Editing a minibinder against Cas2

The target was Cas2, a CRISPR-associated endoribonuclease. The site comprised several of its beta strands and the helices and loops around them.

Target sequence: MYLIVVYDVDVSRVNSVRKTLRQFLNWIQNSVFEGELAESDFLELKDRLKKITKGEDSIIFFKFKAKYSFEKIIVGKDKSPVDNLI

Starting binder, 70 residues: SNLFARLVKALGMGIIDMNDKEDLKKVIRASEEFLSEIDPDEYPDQYDFVKRLLNYSRSKLKEVIKEEAQ

Backbone model:
Amino acid sequence: MYLIVVYDVDVSRVNSVRKTLRQFLNWIQNSVFEGELAESDFLELKDRLKKITKGEDSIIFFKFKAKYSFEKIIVGKDKSPVDNLI
Amino acid sequence: SNLFARLVKALGMGIIDMNDKEDLKKVIRASEEFLSEIDPDEYPDQYDFVKRLLNYSRSKLKEVIKEEAQ
């Protein structure tokens, strides 16, 4: 499955959430990750995020069937020189 | 903290199926509300992301509706 993950998490927990998401997905921009996951990896990610978040935290998973479909969303505004992006 | 909070509150917490007609309608509504309230000069990257999400969701909703009519 293809995912975009958007979150709004308290500053005290944001580094733990980001660290967890980096193990499964790719960072796009602040508070946004994307990637392809198998169902078992998605379930593990949800379980780990549940253990490190609280009720005031919010995480949304946008599920897509096709890789092409979500590529249109992940192309952000990037006007920096290409060599600065690597 | 406040960046995506409005989008998240409108959608609720959890999983949004971007191939489901009702979920797409929710995303469109939440994205329109977000864009009407957020200053694009203050949060340009978040604004641009939600604009792309809205454009995608509108296009996808038309596809889903057309497929159901056939």

All structures and binding outcomes here were computed, not measured.

The binder met Cas2 through its first and third helices and a short strand with flanking loops. Each variant was built on, and compared with, the best design so far, called the reference.

The first variant, Phe4Tyr, Leu7Ile, Met18Tyr and Tyr56Arg, scored far below the starting design. Binder Phe4, in the first helix, had rested on target Val6, Ser31 and Val32, while loop residue Met18 and third-helix Tyr56 shared target Phe64. The variant could not be placed reliably, leaving the cause unresolved.

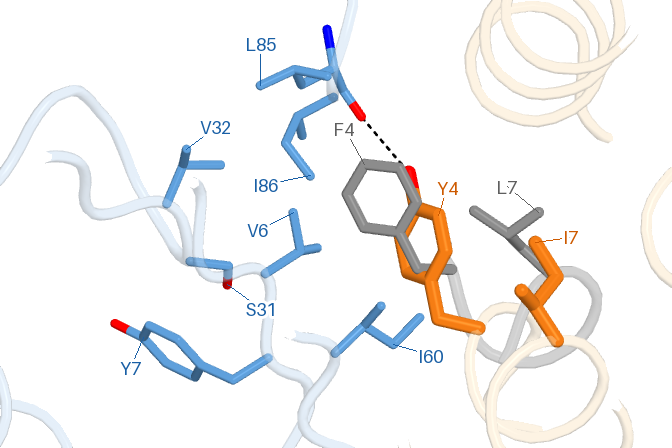
Phe4Tyr and Leu7Ile, with old side chains gray, new ones orange, and target residues including Val6, Val32 and Ile60 blue. Here and below, any dashes link polar atoms that lie close in one sampled model; a bond that most other predictions lack is treated as absent in the text.

Ala5Leu with Phe49Leu was predicted to diminish binding. From the third helix, Phe49 had covered target Ile4, Val6, Val32 and Ile73; leucine reached only Val32. Binder position 5 remained peripheral, so poorer filling of this hydrophobic patch was the likelier cause.

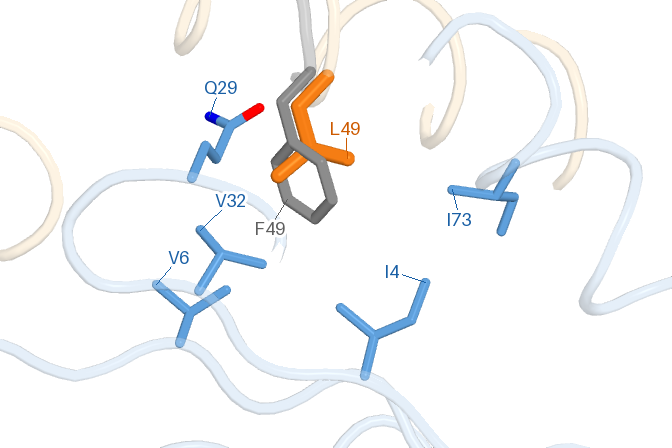
Phe49Leu beside target Ile4, Val6, Val32 and Ile73.

Ala5Val, Asp45Phe, Asp48Glu and Leu53Ala together scored far below the reference. In the third helix, Asp45 had made a backbone hydrogen bond to target Gln29, and Leu53 had touched target Phe62. Alanine may have left a gap there, but no dependable complex was available to check.

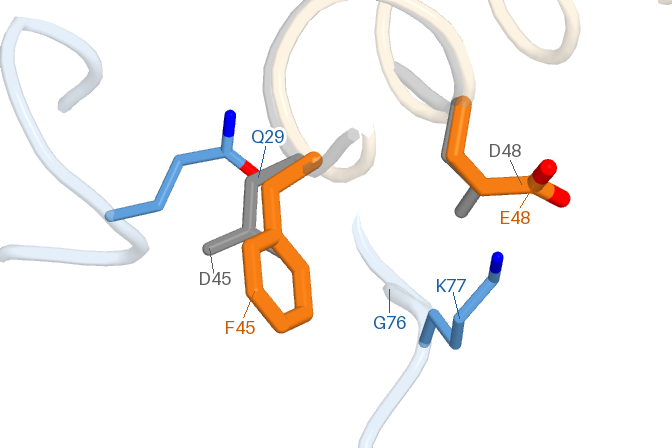
Asp45Phe and Asp48Glu, overlaid on the reference pose, near target Gln29, Gly76 and Lys77.

Predicted binding diminished with Asp48Arg and Phe49Gln. Binder position 48 made no lasting contact either way. Glutamine hydrogen-bonded to target Gln29 but abandoned the hydrophobic patch, suggesting that a polar bond was poor compensation for the ring's packing.

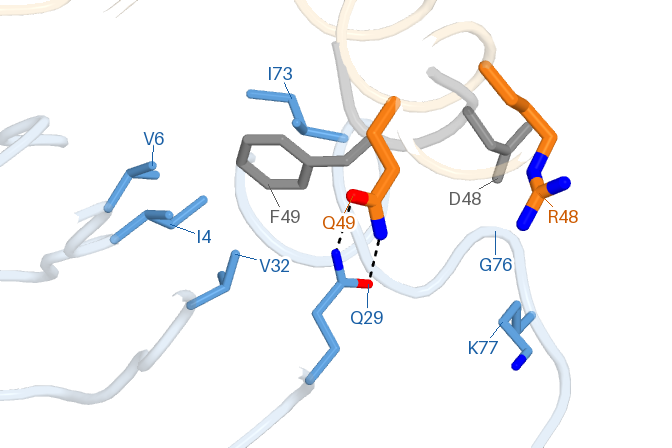
Phe49Gln and Asp48Arg near target Gln29, Val32 and Ile73.

The pair Met18Pro and Phe49Ile scored far below the reference and gave no trustworthy pose. Met18 had hydrogen-bonded to the backbone of target Lys63. Proline lacks an amide hydrogen and might have disrupted that pairing, while isoleucine may have underfilled Phe49's space.

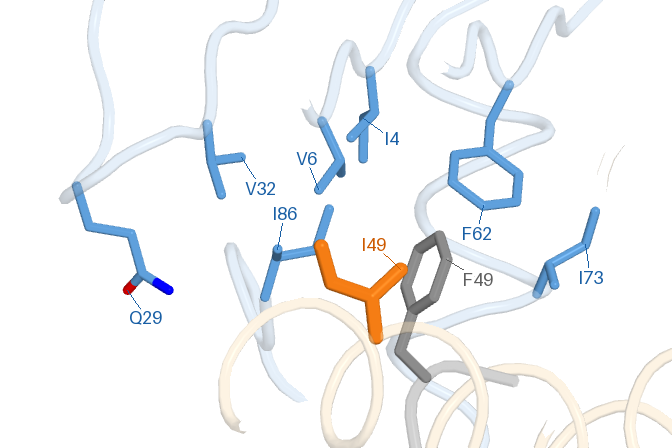
Phe49Ile among target Ile4, Val6, Val32 and Ile73.

Phe4Trp with Arg52Asn left predicted binding essentially unchanged. Tryptophan kept the old packing and added a hydrogen bond to the backbone of target Asn30, while asparagine, in the third helix, still touched target Ile73. The extra bond came with no net gain, and the starting design remained the reference.

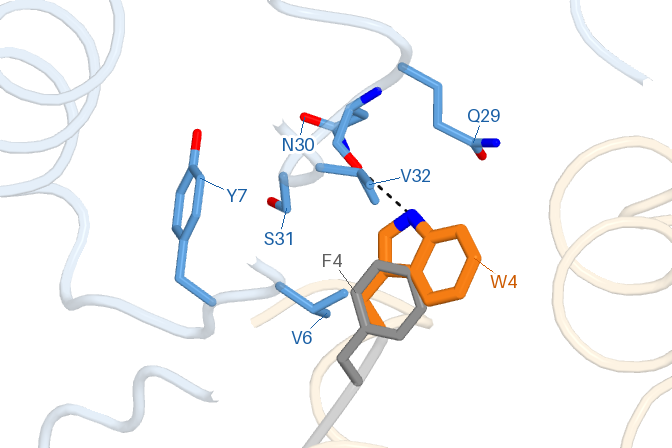
Phe4Trp beside target Val6, Asn30, Ser31 and Val32.

Ile16Gln with Asp45Leu scored far below the reference. On the binder's strand, Ile16 had paired with the backbone of target Phe61 and Lys63 and leaned on Phe62. Glutamine may have been too polar there, but the variant's placement was uncertain.

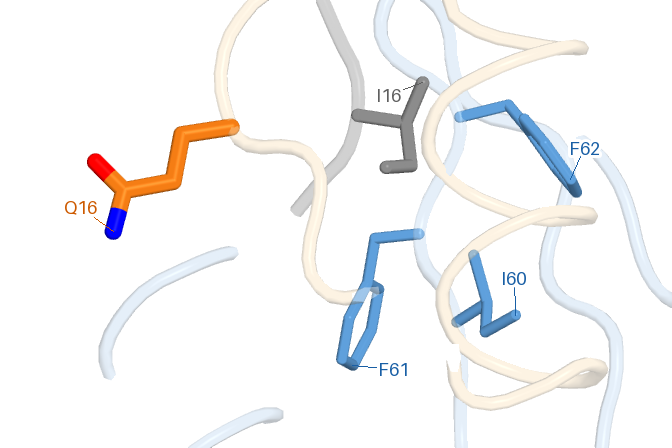
Ile16Gln, overlaid on the reference pose, near target Ile60, Phe61 and Phe62.

Ile15Val and Phe34Val were predicted to boost binding, and both were carried forward. On the binder's strand, Ile15 had contacted target Phe42, Lys46 and Lys63; valine exchanged Lys46 for Phe61. Its small branched side chain suits strands and may have fitted more neatly. Binder position 34, in the second helix, made no steady target contact, though an indirect contribution could not be excluded.

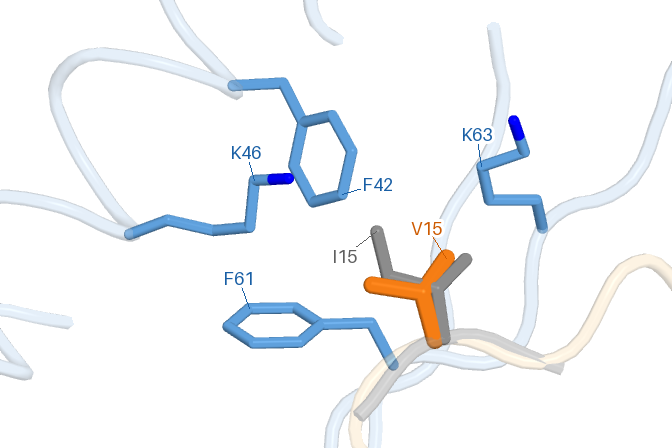
Ile15Val beside target Phe42, Lys46, Phe61 and Lys63.

Asn2Asp, Leu11His, Arg52Met and Tyr56Asp scored far below the new reference. First-helix Leu11 had lain against target Ile60 and Phe62, whereas histidine only grazed target Gly55 and Asp57. Met52 lost arginine's hydrogen bond to target Ile73, and Asp56 traded target Phe64, Ser69 and Ile73 for Phe70. Histidine and aspartate probably suited these largely nonpolar surfaces poorly.

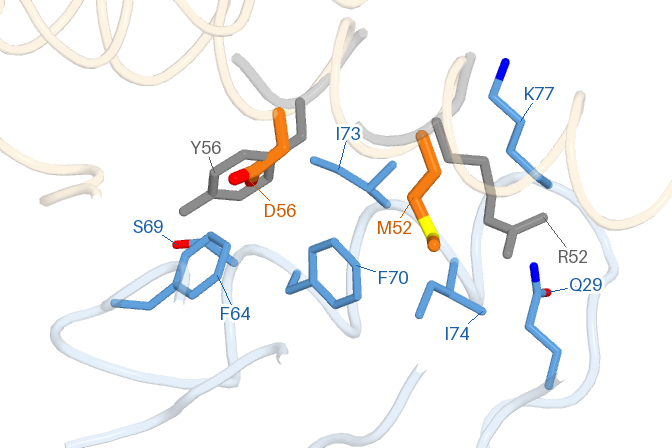
Arg52Met and Tyr56Asp near target Phe64, Phe70 and Ile73.

Phe4Ile, Ala10Lys, Met13Pro and Lys60Gln scored above the reference and were all kept. Binder Ile4 retained only target Ser31, but binder Val8 gained target Tyr7 and Asp8. Pro13 settled on target Ser58, and neighbouring binder Gly14 recovered a backbone bond to target Ile59. Binder positions 10 and 60 made no steady contact. Proline may have steadied the loop, although no edit was tested alone.

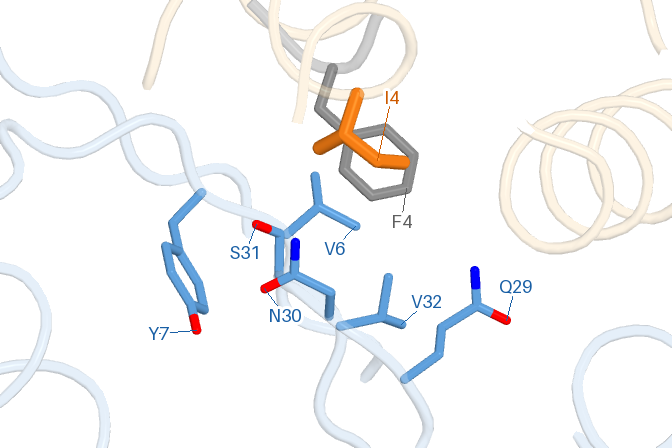
Phe4Ile beside target Val6, Ser31 and Val32.

Ala5Met, Leu7Met, Val15Pro and Tyr56Leu were predicted to diminish binding greatly. Binder positions 5, 7 and 56 kept their partners, while Pro15 swapped target Phe61 for Lys63 and binder Val8 lost its new contacts. Proline may have distorted the strand.

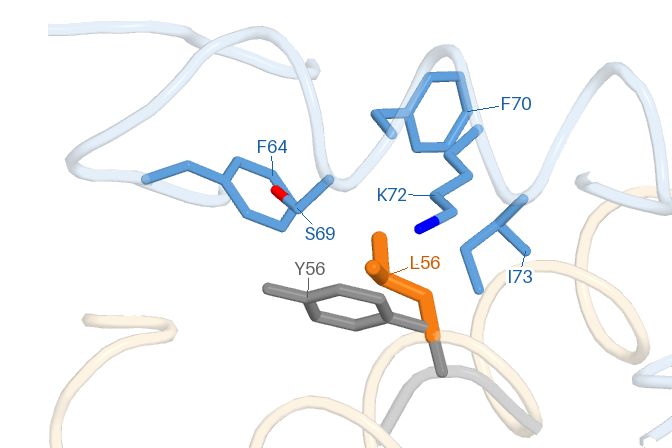
Tyr56Leu beside target Phe64, Ser69 and Ile73.

Ser1Arg with Ile4Val scored below the reference. Arginine lost a faint touch on target Asn30, while valine kept target Ser31 and added Val6. These contacts did not explain the decline.

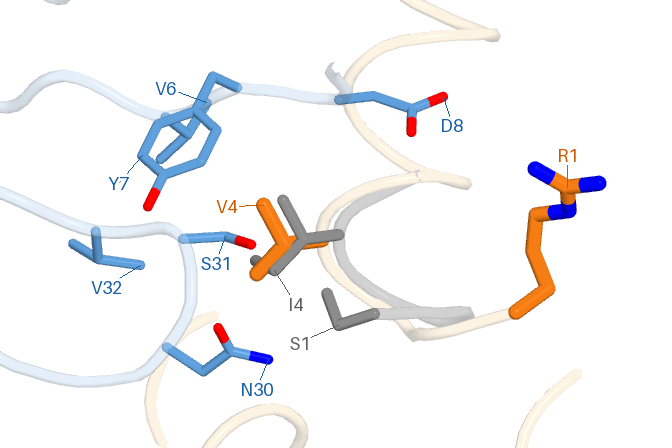
Ile4Val and Ser1Arg near target Val6, Asn30 and Ser31.

With Gly14Tyr and Asn19Gln, predicted binding diminished. Binder loop position 19 still touched target Lys65, but Tyr14 lost the backbone bond to target Ile59, keeping that to Phe61. This loop may need glycine's flexibility.

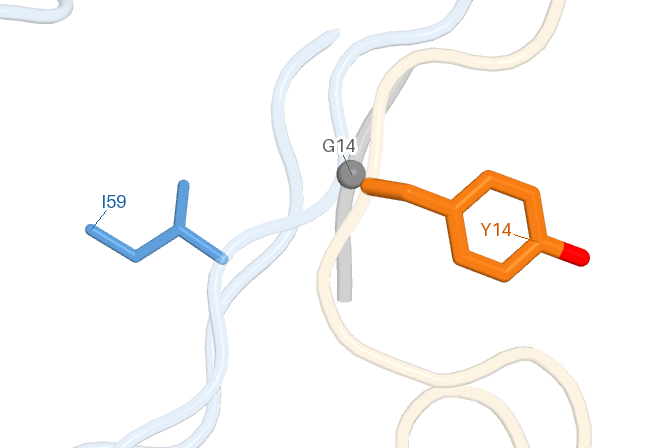
Gly14Tyr beside target Ile59.

Ala5Tyr, Val8Ala, Val15Met and Phe49His scored far below the reference. Ala8 kept only target Ile60, Met15 lost target Phe61, and His49 left the hydrophobic patch to bond with target Gln29. The packing losses probably accumulated.

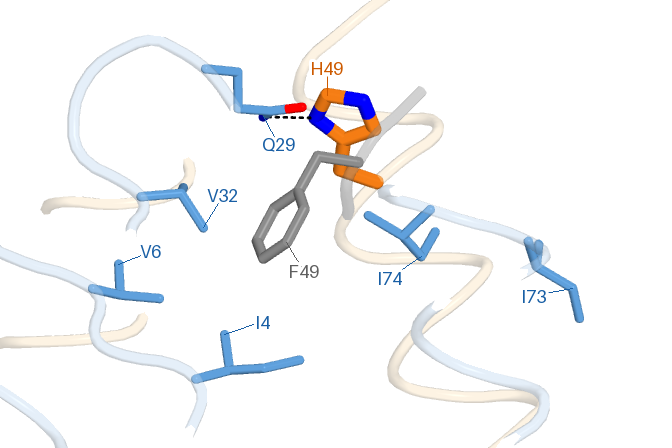
Phe49His among target Val6, Gln29, Val32 and Ile73.

Val8Ile, Gly14Val, Asn19Gly and Asp45Leu were predicted to diminish binding sharply. Ile8 exchanged target Ser58 for Val6, and Leu45 preserved the backbone bond to target Gln29. More plausible causes were Val14 losing its bond to target Ile59 and Gly19 releasing target Lys65.

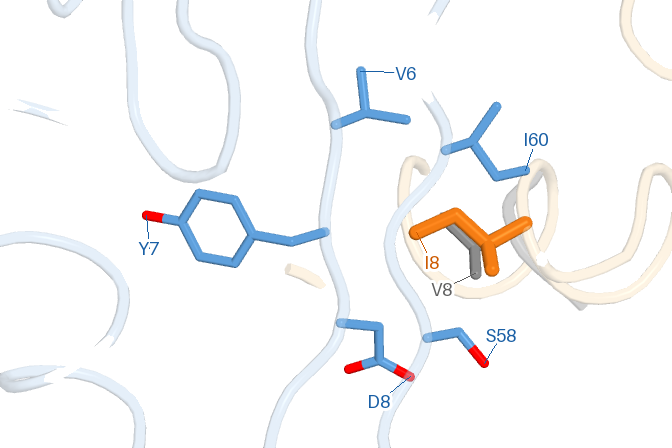
Val8Ile beside target Tyr7, Asp8, Ser58 and Ile60.

The variant with Ser1Tyr, Ile4Phe, Gly14Ala and Gln46Asp scored far below the reference. Phe4 reached target Val6 and Val32 as binder Phe49 lost Val6. Yet Ala14 kept both backbone bonds and Asp46 bonded to target Gln29, so the size of the drop was unexplained.

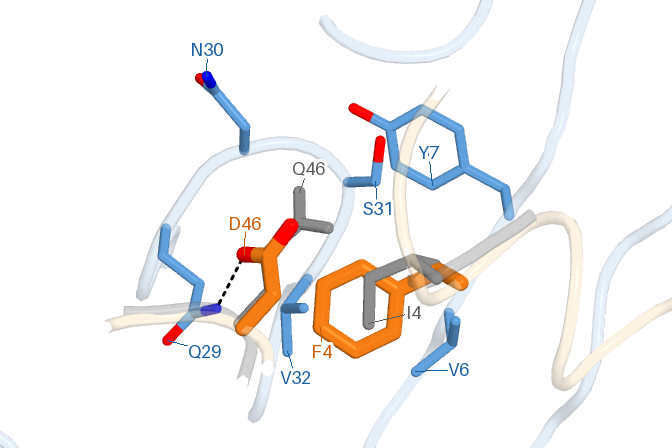
Ile4Phe and Gln46Asp near target Val6, Gln29 and Val32.

Ile4Phe, Asp17Ser, Phe49Trp and Tyr56Phe were predicted to diminish binding. Trp49 lost target Val32 and Ile73, Phe56 lost target Ser69, and binder Val8 left target Tyr7 and Asp8. Aromatic side chains were apparently not interchangeable here.

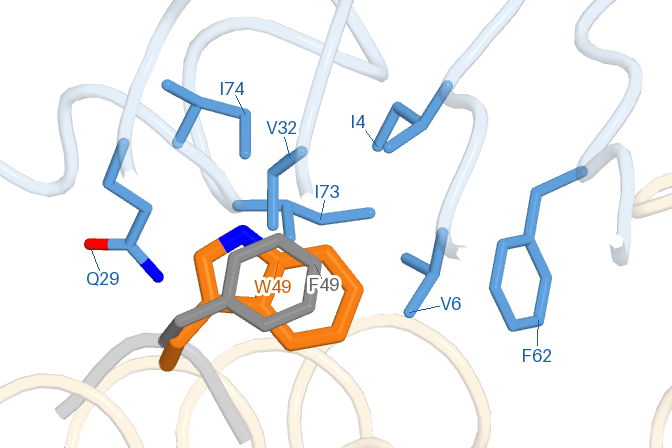
Phe49Trp among target Ile4, Val6, Val32 and Ile73.

Ala5Tyr, Val8Leu, Val15Pro and Arg52Gln scored far below the reference. Leu8 lost target Asp8 and Pro15 lost target Phe61, while hydrogen bonds from binder positions 52 and 14 to target Ile73 and Ile59 disappeared. Proline may again have disturbed the strand.

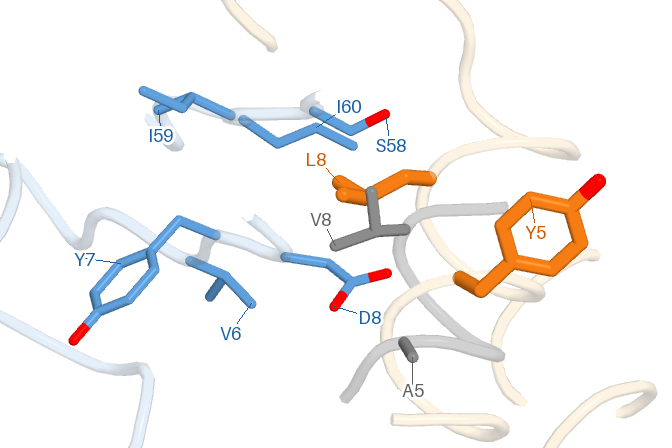
Val8Leu and Ala5Tyr near target Tyr7, Asp8 and Ile60.

Leu7Met, Gln46Met, Arg52Phe and Tyr56Glu scored below the reference. Met46 gained target Val32, but Phe52 lacked the hydrogen bond to target Ile73, and Glu56 gave up tyrosine's partners for target Tyr68. The new contacts seemingly failed to repay those losses.

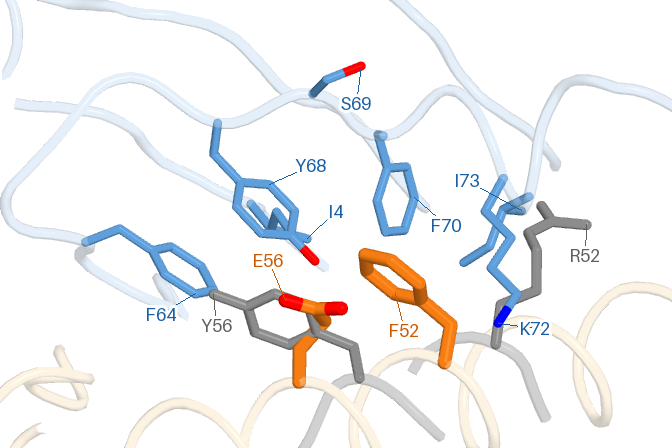
Arg52Phe and Tyr56Glu near target Tyr68, Phe70 and Ile73.

The best design carried Phe4Ile, Ala10Lys, Met13Pro, Ile15Val, Phe34Val and Lys60Gln. It scored far above the start, with a confidently predicted interface.

Final sequence: SNLIARLVKKLGPGVIDMNDKEDLKKVIRASEEVLSEIDPDEYPDQYDFVKRLLNYSRSQLKEVIKEEAQ

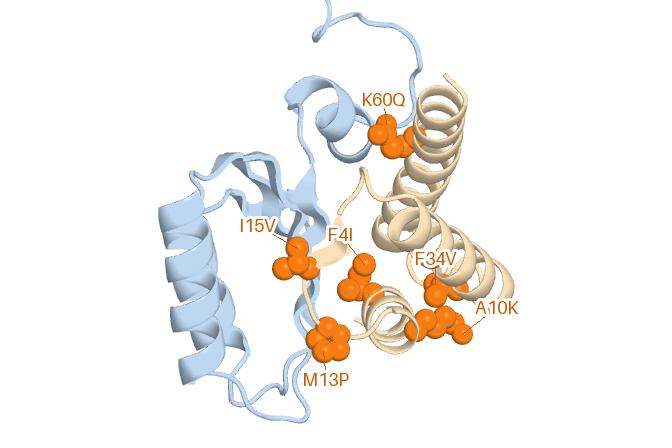
The final complex, with Cas2 pale blue, the binder pale orange and changed side chains as orange spheres.

The predictions favored a binder strand paired with the backbone of target Ile59, Phe61 and Lys63, using binder Pro13, flexible Gly14, and nonpolar Val15, Ile16 and Met18. From the binder's first helix, aliphatic Ile4, Val8 and Leu11 covered target Ser31, Tyr7, Ile60 and Phe62. From the third, Phe49 filled the hydrophobic patch, while Arg52, Leu53 and Tyr56 surrounded target Ile73. Although edits always came in groups, the predictions argued against replacing binder Gly14, Phe49 or Tyr56, putting proline at positions 15 or 18, or trading nonpolar packing for polar side chains.